An asparagine near the end of a helix marks the centre of this site on a bacterial DUF86 domain-containing protein. Loops from both chains of an antibody Fv converge on it.

The target sequence is: MDNEVVLNKLESLRRCLNRIQSKTPESYELLANDYDLQDIIVLNLERAIQTCVDIALHIISTQEINVPDTMSKAFFALTNAGLLNQETAERMAKAVGFRNTAVHAYQELDWQIIYSIITLRLDDFKAFAKQMYDLMEQQQPDKP

The starting antibody is: VH: QVQLQQPGTDLVKPGASVKLSCKASGYGLTNVLFHWVKQRPGQGLEWIGNINRRYIETNQNEKFKNKATLTVDKSSSTAYMHLSSLTSEDSAVYYCAITRGSKTYWGQGTTLTVSS VL: DIVMTQSQKFMSTSVGDRVSVTCKASQNVEKWLAWYQQKPGQSPKALIYSASKRYSGVPDRFTGSGSGTDFTLTISDVQSEDLTEYFCEQHITSRLTFGGGTKLEIK

In silico complex, binder last:
Amino acid sequence: MDNEVVLNKLESLRRCLNRIQSKTPESYELLANDYDLQDIIVLNLERAIQTCVDIALHIISTQEINVPDTMSKAFFALTNAGLLNQETAERMAKAVGFRNTAVHAYQELDWQIIYSIITLRLDDFKAFAKQMYDLMEQQQPDKP
Amino acid sequence: QVQLQQPGTDLVKPGASVKLSCKASGYGLTNVLFHWVKQRPGQGLEWIGNINRRYIETNQNEKFKNKATLTVDKSSSTAYMHLSSLTSEDSAVYYCAITRGSKTYWGQGTTLTVSS
Amino acid sequence: DIVMTQSQKFMSTSVGDRVSVTCKASQNVEKWLAWYQQKPGQSPKALIYSASKRYSGVPDRFTGSGSGTDFTLTISDVQSEDLTEYFCEQHITSRLTFGGGTKLEIK
């Protein structure tokens, strides 16, 4: 893997997650009634998901791993290679399902589901990020 | 390359337990899945489960969740499968295998005989 | 679970012939498909990974093809040592399932 590419993507992911957390309102009702807040959260959630897919695809491209047909399968490709645990792969694949819905049918978004993701499931993205960071560290030569 | 070493045979009595081992050697063993596969005489291959060496995460075929317990010793890259409450139905060859990337590497198998 | 089906349990062939063993998956497994050869009393020997790529040391008379749900192992110029059993296996989600096997027999 190219460590500079992975680090840049992990930092981008960190910024997206921080933005979501800083803009997460205290209740579902506040989210449902604020169009600007909705836009900020959906944009950063979509970016976070895409960044995770891009990290997975980068690792796949640098390893002897089958190229996946779909974005969600990228996480299972990493699990098959022993590089990501199964639970995190399953949760990340579900996150891709949300992104596909957001791209195709914005007004059909369920803001109750989005609120539950941003309040209860951001740790899934953090778990993915930690596993990718640990993998990158494992492959580095000696550090000063 | 990756090599998997399993004991060739084991003979045990009904009701006993056994711990089968699979020692991996070679390059690139930090991030592998250890799989266990059962094959009874004249039968096909049946997946028991796996364990991720790095994360110690297990996934099992529900059929075996109360029969087999999977562990791994990271320092020796040795996977273990504990089979409990043995019956004649457990007499089989038990293979270990490693998936790494898109490839799979197989051990020679341990022939387990459960007999009075 | 993803069911792997090898519809032919037995196939008759002759040395020098070309034979094709088929495998069908109940779901899209992309290219996460392997072929194994197993002789009586021996462990499975890996032939093909990623649907079409040969393992090192596997003769080029063994050819894998297909993706998704329909897969074929083709053996050209069958040798006497090839008259044994072949299994497909999928691992798209790291949970393995195997075909029931196809035994090649002398005609």
């Amino acid at each position: 893997m190219d460590n500079e590419v992975v680090l840049n993507k992990l930092e981008s992911l960190r910024r997206c997650l921080n933005r979501i957390q800083s803009k997460t309102p205290e209740s579902y009702e506040l989210l449902a009634n604020d169009y600007d807040l909705q836009d900020i959260i959906v944009l950063n959630l979509e970016r976070a998901i895409q960044t995770c897919v891009d990290i997975a695809l980068h690792i796949i491209s640098t390893q002897e791993i089958n190229v996946p047909d779909t974005m969600s399968k990228a996480f299972f490709a990493l699990t098959n290679a022993g590089l990501l645990n199964q639970e995190t792969a399953e949760r990340m694949a579900k996150a891709v399902g949300f992104r596909n819905t957001a791209v195709h049918a914005y007004q059909e978004l369920d803001w109750q589901i989005i609120y539950s993701i941003i309040t209860l499931r951001l740790d899934d993205f953090k778990a993915f990020a930690k596993q990718m960071y640990d993998l990158m560290e494992q492959q580095q030569p000696d550090k000063p | 390359q990756v090599q998997l070493q399993q004991p060739g045979t084991d003979l045990v009595k009904p009701g006993a337990s056994v711990k089968l081992s699979c020692k991996a050697s070679g390059y690139g063993l930090t991030n592998v899945l250890f799989h266990w596969v059962k094959q009874r005489p004249g039968q096909g291959l049946e997946w028991i489960g796996n364990i991720n060496r790095r994360y110690i995460e297990t996934n099992q075929n529900e059929k075996f969740k109360n029969k087999a317990t999977l562990t791994v010793d990271k320092s020796s890259s040795t996977a273990y499968m504990h089979l409990s409450s043995l019956t004649s139905e457990d007499s089989a060859v038990y293979y270990c295998a490693i998936t790494r990337g898109s490839k799979t590497y197989w051990g020679q198998g341990t022939t387990l005989t459960v007999s009075s | 679970d993803i069911v792997m089906t090898q519809s032919q349990k037995f196939m008759s062939t002759s040395v020098g012939d070309r034979v094709s063993v088929t495998c069908k998956a109940s779901q899209n497994v992309e290219k996460w498909l392997a072929w194994y050869q197993q002789k009586p009393g021996q462990s499975p020997k890996a032939l093909i990974y990623s649907a079409s790529k040969r393992y090192s040391g596997v003769p080029d008379r063994f050819t894998g093809s297909g993706s998704g749900t329909d897969f074929t192992l083709t053996i050209s110029d069958v040798q006497s040592e090839d008259l044994t059993e072949y299994f497909c296996e999928q691992h798209i989600t790291s949970r393995l399932t195997f075909g029931g096997g196809t035994k090649l027999e002398i005609k």

Numbering runs sequentially along each chain, not by an antibody scheme. Antibody residues carry the prefix VH or VL, and all others belong to the target. Every structure and every change in binding described here is computed, and none is measured.

The central asparagine is Asn80. To one side, VL and the third VH loop meet the target loop from Glu64 to Asp69. To the other, VH covers Gly82 to Glu87 and reaches the helix bearing Gln131 and Gln138. Each variant is compared with the parent sequence, the best design up to that point.

## Variant 1: VH 99 and VL 94

Swapping VH Thr99 to Val and VL Ser94 to Ala has a negative predicted effect, and the parent sequence stays. In the parent, VH Thr99 hydrogen-bonds to the Asn80 backbone and VL Ser94 to Gln86. Both swaps remove a hydroxyl, which may explain the loss, but the variant cannot be placed reliably on the target, so its contacts are unknown.

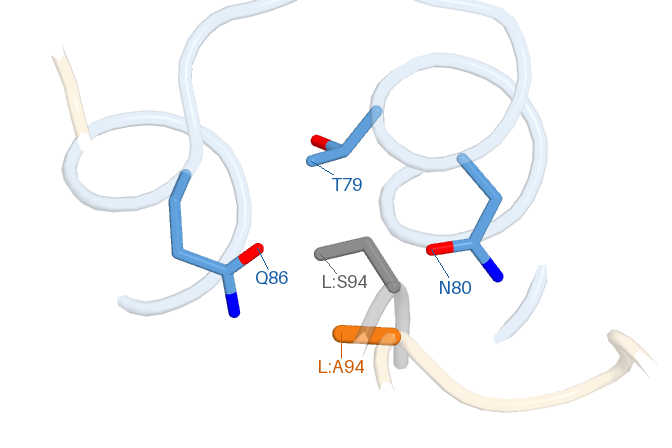
VL Ser94 to Ala near Thr79, Asn80 and Gln86, with the old side chain gray, the new one orange and target residues blue. Each close-up shows one of several predicted models, with close polar atoms joined by dashes; a bond that most other predictions lack is treated as absent in the text.

## Variant 2: VH 55 and VL 32

With VH Tyr55 to Phe and VL Trp32 to Asn, the variant scores above the parent sequence and replaces it. The VH ring still lies against Leu84, Asn85 and Gln131, and now also meets Leu83, so its hydroxyl appears dispensable. VL Asn32 trades the tryptophan's broad contact with Ile65, Asn66, Ala77 and Asn80 for a hydrogen bond to Asn66. Either swap could account for the gain.

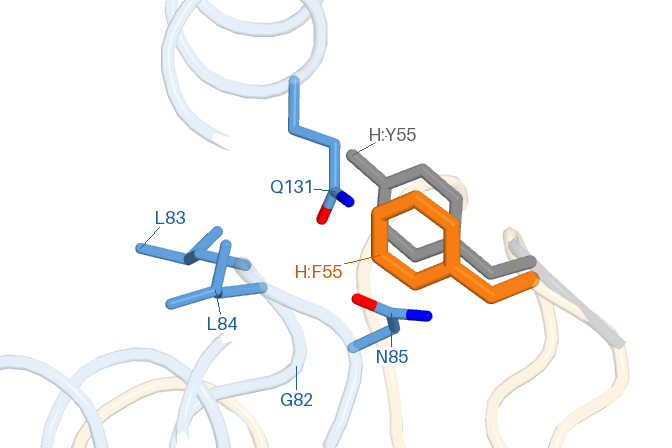
VH Tyr55 to Phe, shown with Leu83, Leu84, Asn85 and Gln131.

## Variant 3: VL 94

The predicted effect of VL Ser94 to Met is positive, and the swap is carried forward. In the third VL loop, methionine gives up the hydrogen bond to Gln86, keeps the backbone bond to Asn80 and settles against Thr79 and Asn80. A long, flexible, nonpolar side chain probably covers this end of the helix better than serine can.

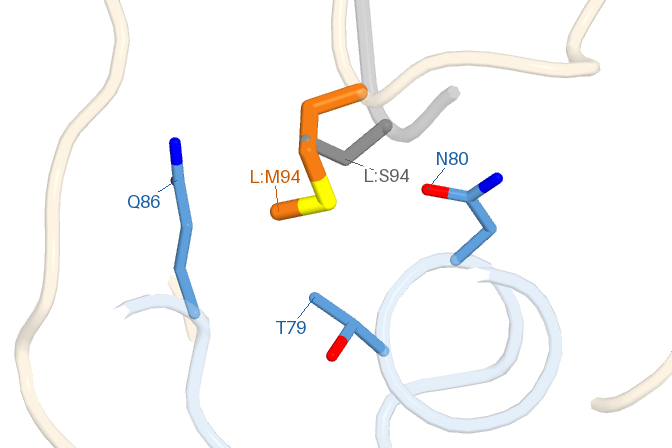
VL Ser94 to Met, shown with Thr79, Asn80 and Gln86.

## Variant 4: VH 55 and VL 94

Combining VH Phe55 to Tyr with VL Met94 to Ala scores below the parent sequence, and neither swap is kept. Tyrosine touches the same residues as phenylalanine. Alanine retains the backbone bond to Asn80 but loses the side-chain contact with Thr79 and Asn80. That loss is the likelier cause, although the hydroxyl may contribute.

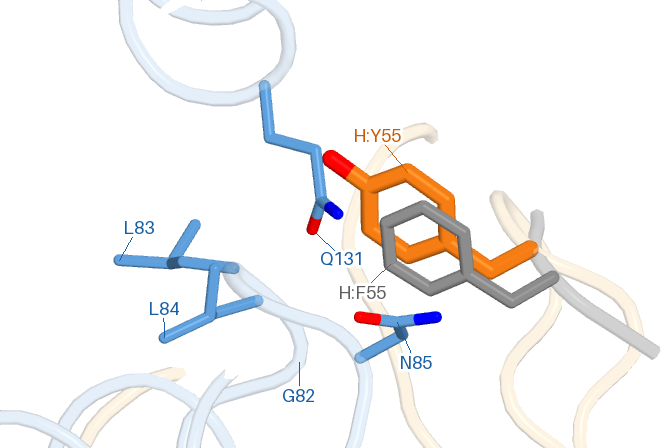
VH Phe55 to Tyr beside Leu84, Asn85 and Gln131.

## Variant 5: VL 31 and VL 50

VL Lys31 to Gly together with VL Ser50 to Asn has a positive predicted effect, giving a new parent sequence. VL Asn50 hydrogen-bonds to the Glu64 backbone and rests against Asn66, whereas serine bonded to Asn66. VL positions 31 and 32 also lose their bonds to Asn66. The longer amide may suit the loop's exposed backbone, but its share cannot be separated from the glycine's.

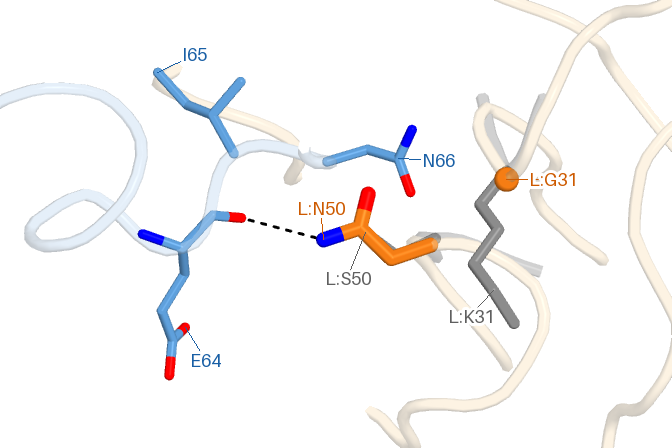
VL Ser50 to Asn and VL Lys31 to Gly, shown with Glu64, Ile65 and Asn66.

## Variant 6: VH 101 and VL 30

The variant with VH Gly101 to Arg and VL Glu30 to Phe scores far below the parent sequence and is dropped. In the parent, VH Gly101 lies near Ile65 and Ala81, while VL Glu30 bonds to the Asp69 backbone and forms a salt bridge with Lys73. No dependable arrangement emerges for the variant. Arginine may crowd the third VH loop, and phenylalanine can make neither of the glutamate's polar interactions.

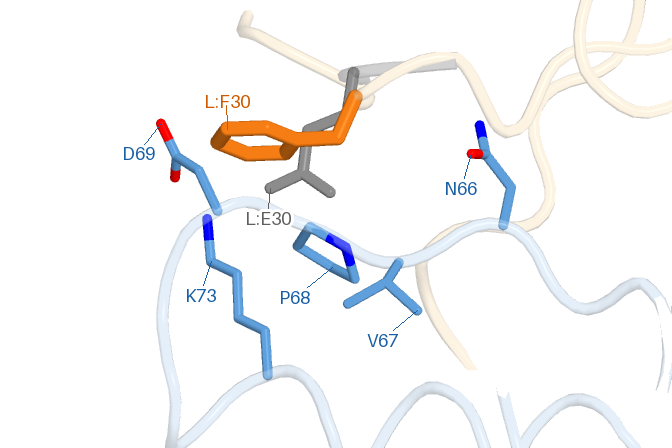
VL Glu30 to Phe near Pro68, Asp69 and Lys73.

## Variant 7: VL 93

VL Thr93 to Asp has an essentially neutral predicted effect, so threonine stays. Both side chains only graze Asn80, and the added charge finds no target partner. A backbone hydrogen bond appears between VH Gly101 and Ala81, without evident benefit.

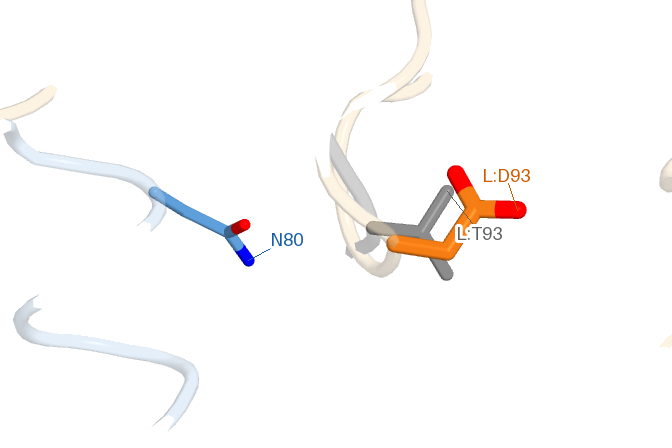
VL Thr93 to Asp, shown with Asn80.

## Variant 8: VH 104 and VL 32

Changing VH Thr104 to Phe and VL Asn32 to Phe gives a variant that scores above the parent sequence, and both swaps are adopted. VL Phe32 extends beyond Asn66 to Pro68 and Ala77, nonpolar surfaces well suited to a ring. The third VH loop also gains contacts with Ala81 and Ile65, including the VH Gly101 backbone bond, while VL Met94 loses its bond to Asn80. VH position 104 makes no lasting target contact with either side chain. The VL ring is thus the more direct explanation, though an indirect VH effect remains possible.

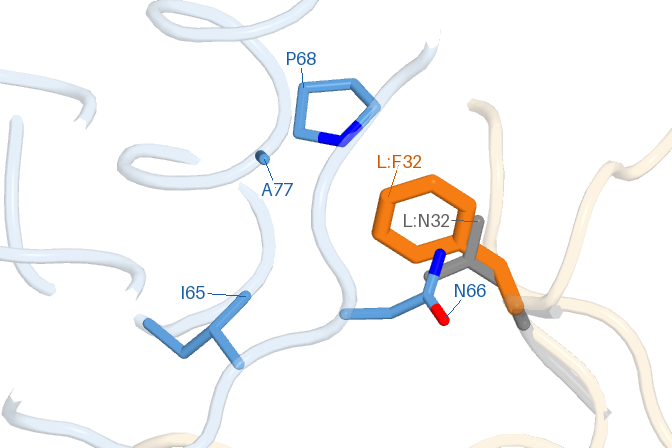
VL Asn32 to Phe, shown with Asn66, Pro68 and Ala77.

## Variant 9: VH 102

For VH Ser102 to Phe, the predicted effect is strongly negative, and serine is retained. The ring touches Gln63, Ile65, Ala77 and Ala81, but the serine's hydrogen bond to the Glu64 backbone disappears. So do the bonds from VL Asn50 to Glu64 and from VH Gly101 to Ala81. Bulk here seems to displace neighbouring polar contacts, at a cost the added surface does not repay.

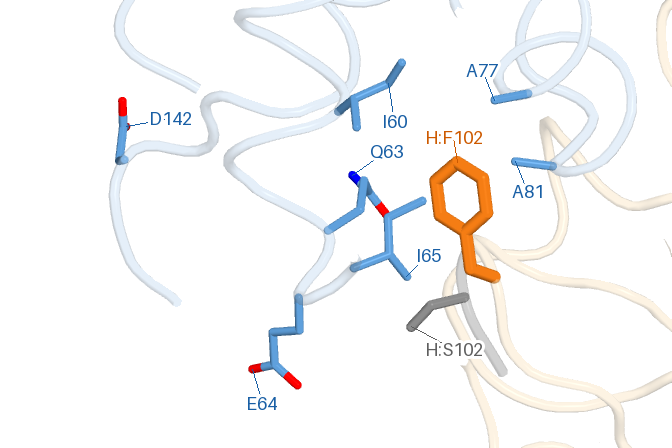
VH Ser102 to Phe among Gln63, Glu64, Ile65, Ala77 and Ala81.

## Variant 10: VH 59

VH Asn59 to Leu scores far below the parent sequence, which is kept. Asparagine, in the second VH loop, hydrogen-bonds to Gln86, while leucine hardly reaches it. The VH Glu57 bond to Asn85 and the VH Leu33 contact with Gly82 also go. A purely nonpolar side chain appears ill suited to this polar edge.

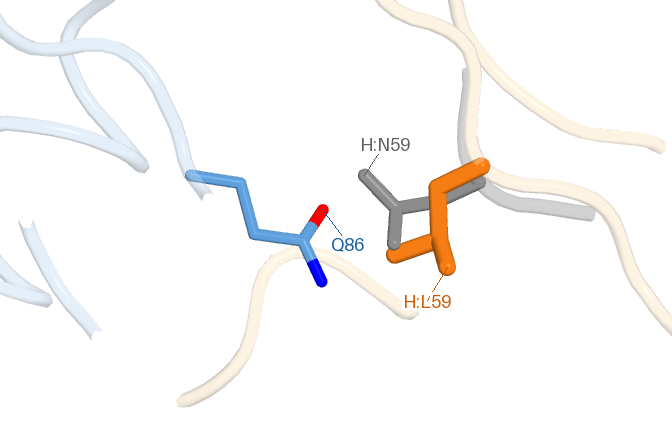
VH Asn59 to Leu, shown with Gln86.

## Variant 11: VH 55

The swap of VH Phe55 to Ile has a large negative predicted effect and is discarded. Isoleucine still meets Leu84 and Asn85 but falls short of Gln131. Nearby, VH Arg54 loses a salt bridge with Asp134, and VH Glu57 loses bonds to Asn85 and Glu87. Hydrophobicity alone seems insufficient: the flat ring spans from loop to helix as the shorter, branched side chain does not.

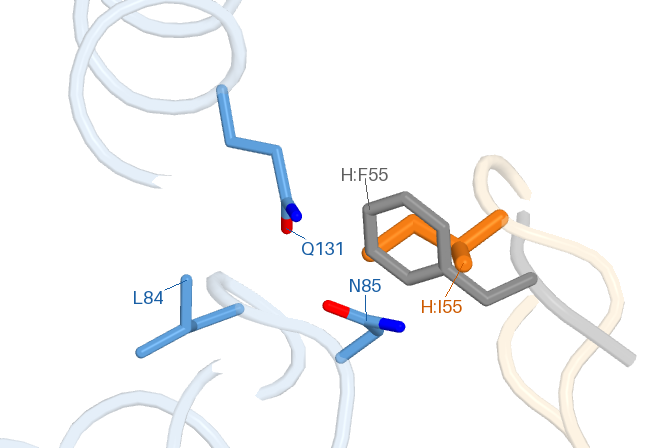
VH Phe55 to Ile, shown with Leu84, Asn85 and Gln131.

## Variant 12: VL 32 and VL 50

With VL Phe32 to Tyr and VL Asn50 to Ser, the design scores below the parent sequence, and both swaps are set aside. Tyrosine bonds to the Asn66 backbone but leaves Pro68 and Ala77. Serine loses the bond to Glu64 and merely brushes Asn66. Either loss could be responsible, and the new hydrogen bonds evidently do not compensate.

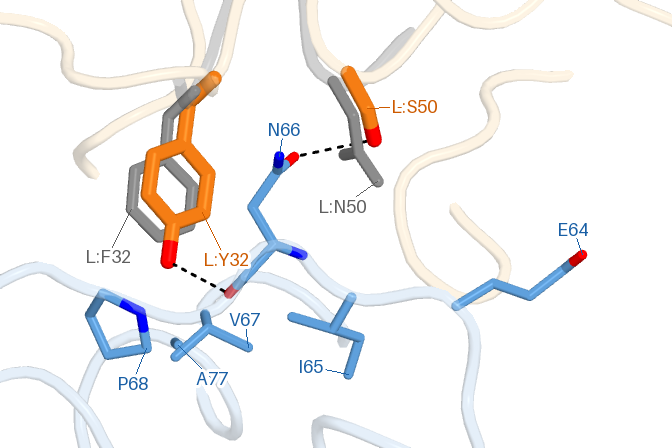
VL Phe32 to Tyr and VL Asn50 to Ser, shown with Glu64, Asn66, Pro68 and Ala77.

## Variant 13: VH 100 and VL 50

The predicted effect of VH Arg100 to Ser with VL Asn50 to Trp is strongly negative, leaving the parent sequence in place. Tryptophan leans on Ile65 and Asn66 without bonding to the Glu64 backbone, and the third VH loop loses contacts with Ala81 and Ile65. The indole may be too bulky. The arginine has only slight contact with Ala81, but it could help shape that loop.

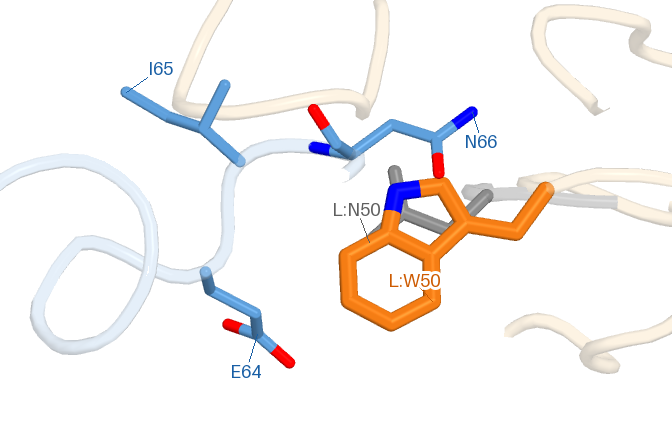
VL Asn50 to Trp beside Glu64, Ile65 and Asn66.

## Variant 14: VH 29 and VH 57

Pairing VH Leu29 to Ser with VH Glu57 to Ser scores below the parent sequence and is not carried forward. VH Glu57 bonds to Asn85 and to the backbone of Gln86 and Glu87, at the start of a helix, where exposed NH groups favor a carboxylate. Serine loses this contact entirely. That probably matters more than VH position 29, which at most skims Gln138.

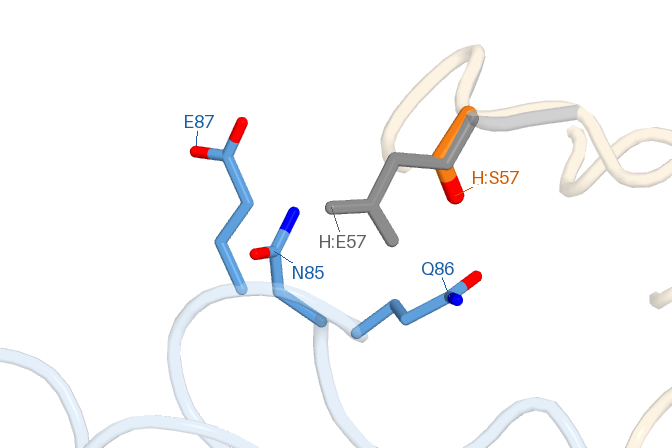
VH Glu57 to Ser, shown with Asn85, Gln86 and Glu87.

## Variant 15: VH 54 and VH 59

VH Arg54 to Lys with VH Asn59 to His scores about level with the parent sequence, which stands. Lysine replaces the Asp134 salt bridge with a hydrogen bond to Gln138, and histidine makes little contact with Gln86. Unless the swaps offset each other, neither original bond is essential. Leucine's penalty at VH position 59 may therefore reflect its nonpolar character or shape more than the missing bond.

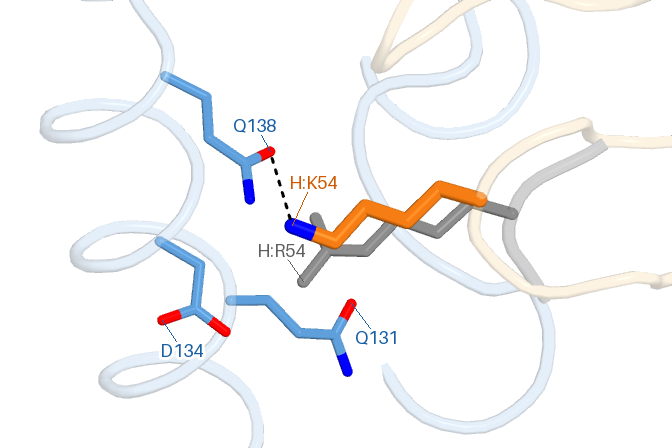
VH Arg54 to Lys, shown with Gln131, Asp134 and Gln138.

## Variant 16: VH 29

The predicted effect of VH Leu29 to Met is negligible, and leucine remains. Neither residue holds a persistent contact with the target, so exchanging similar nonpolar side chains in this part of the first VH loop plausibly leaves the interface alone.

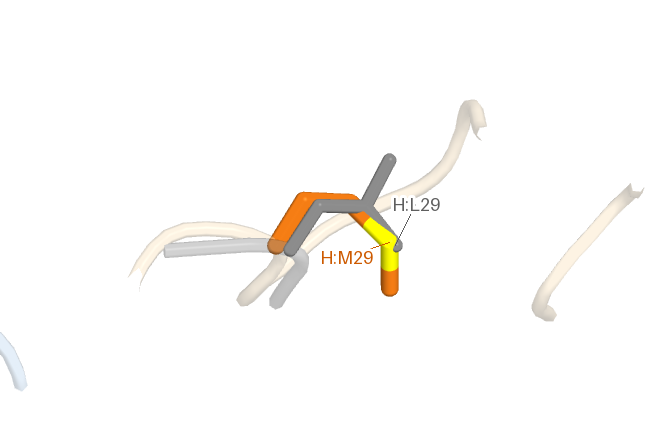
VH Leu29 to Met, with no target residue close enough to be drawn.

## Variant 17: VH 101 and VL 30

Swapping VH Gly101 to Met and VL Glu30 to His yields a variant that scores far below the parent sequence and is not adopted. Methionine reaches Gln63, but the backbone bond to Ala81 is lost. Histidine bonds to Asp69 and removes the like-charge clash with it, yet gives up the Lys73 salt bridge. As in variant 6, the two positions change together, so the glycine's compactness, the glutamate's charge or both may matter.

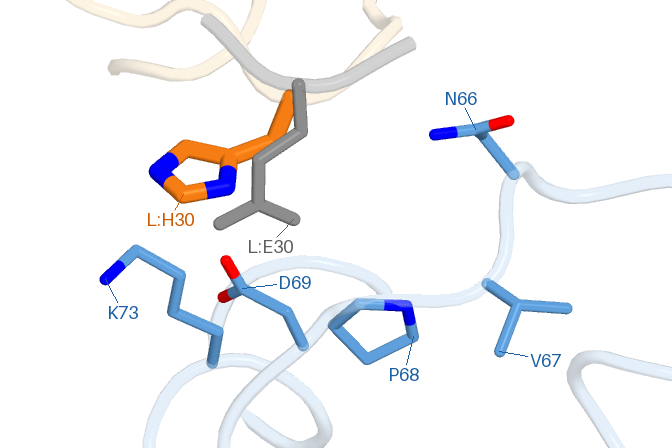
VL Glu30 to His, shown with Asn66, Asp69 and Lys73.

## The resulting design

The best design is variant 8, which scores far above the start and has a confidently predicted interface. It differs from the start by VH Tyr55 to Phe, VH Thr104 to Phe, VL Lys31 to Gly, VL Trp32 to Phe, VL Ser50 to Asn and VL Ser94 to Met.

Its sequence is: VH: QVQLQQPGTDLVKPGASVKLSCKASGYGLTNVLFHWVKQRPGQGLEWIGNINRRFIETNQNEKFKNKATLTVDKSSSTAYMHLSSLTSEDSAVYYCAITRGSKFYWGQGTTLTVSS VL: DIVMTQSQKFMSTSVGDRVSVTCKASQNVEGFLAWYQQKPGQSPKALIYNASKRYSGVPDRFTGSGSGTDFTLTISDVQSEDLTEYFCEQHITMRLTFGGGTKLEIK

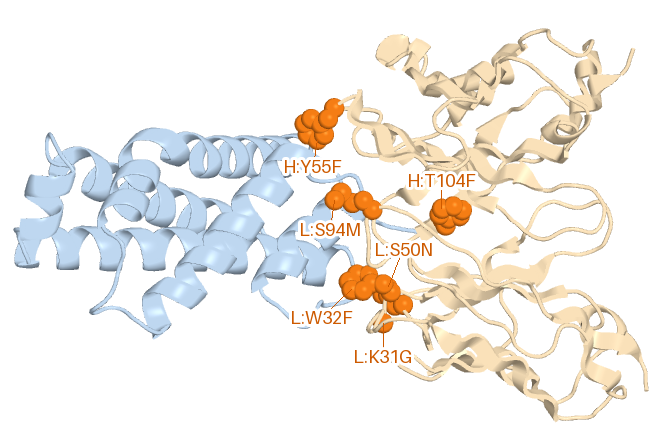
The whole final complex, with the target pale blue, the antibody pale orange and side chains that differ from the start as orange spheres.

## What the predictions favor

The predictions favor nonpolar side chains of particular shapes: methionine at VL 94 against Thr79 and Asn80, and an aromatic ring at VH 55 spanning Leu84 to Gln131. Single swaps support both. Phenylalanine at VL 32, over Pro68 and Ala77, is favored on the evidence of paired swaps.

Around these, the predictions favor polar groups that meet the target backbone. Serine at VH 102 and, less certainly, asparagine at VL 50 serve Glu64. Paired swaps also argue for keeping glutamate at VH 57 by Asn85 to Glu87, glutamate at VL 30 by Asp69 and Lys73, and glycine at VH 101 by Ala81. VH 59 is best kept polar, while VL 93 and VH 29 tolerate modest changes.

The swaps to avoid are phenylalanine at VH 102, leucine at VH 59 and isoleucine at VH 55, and probably large side chains at VH 101 and VL 50. Near Glu64 and Ala81, added bulk repeatedly accompanies lost backbone hydrogen bonds and weaker predicted binding.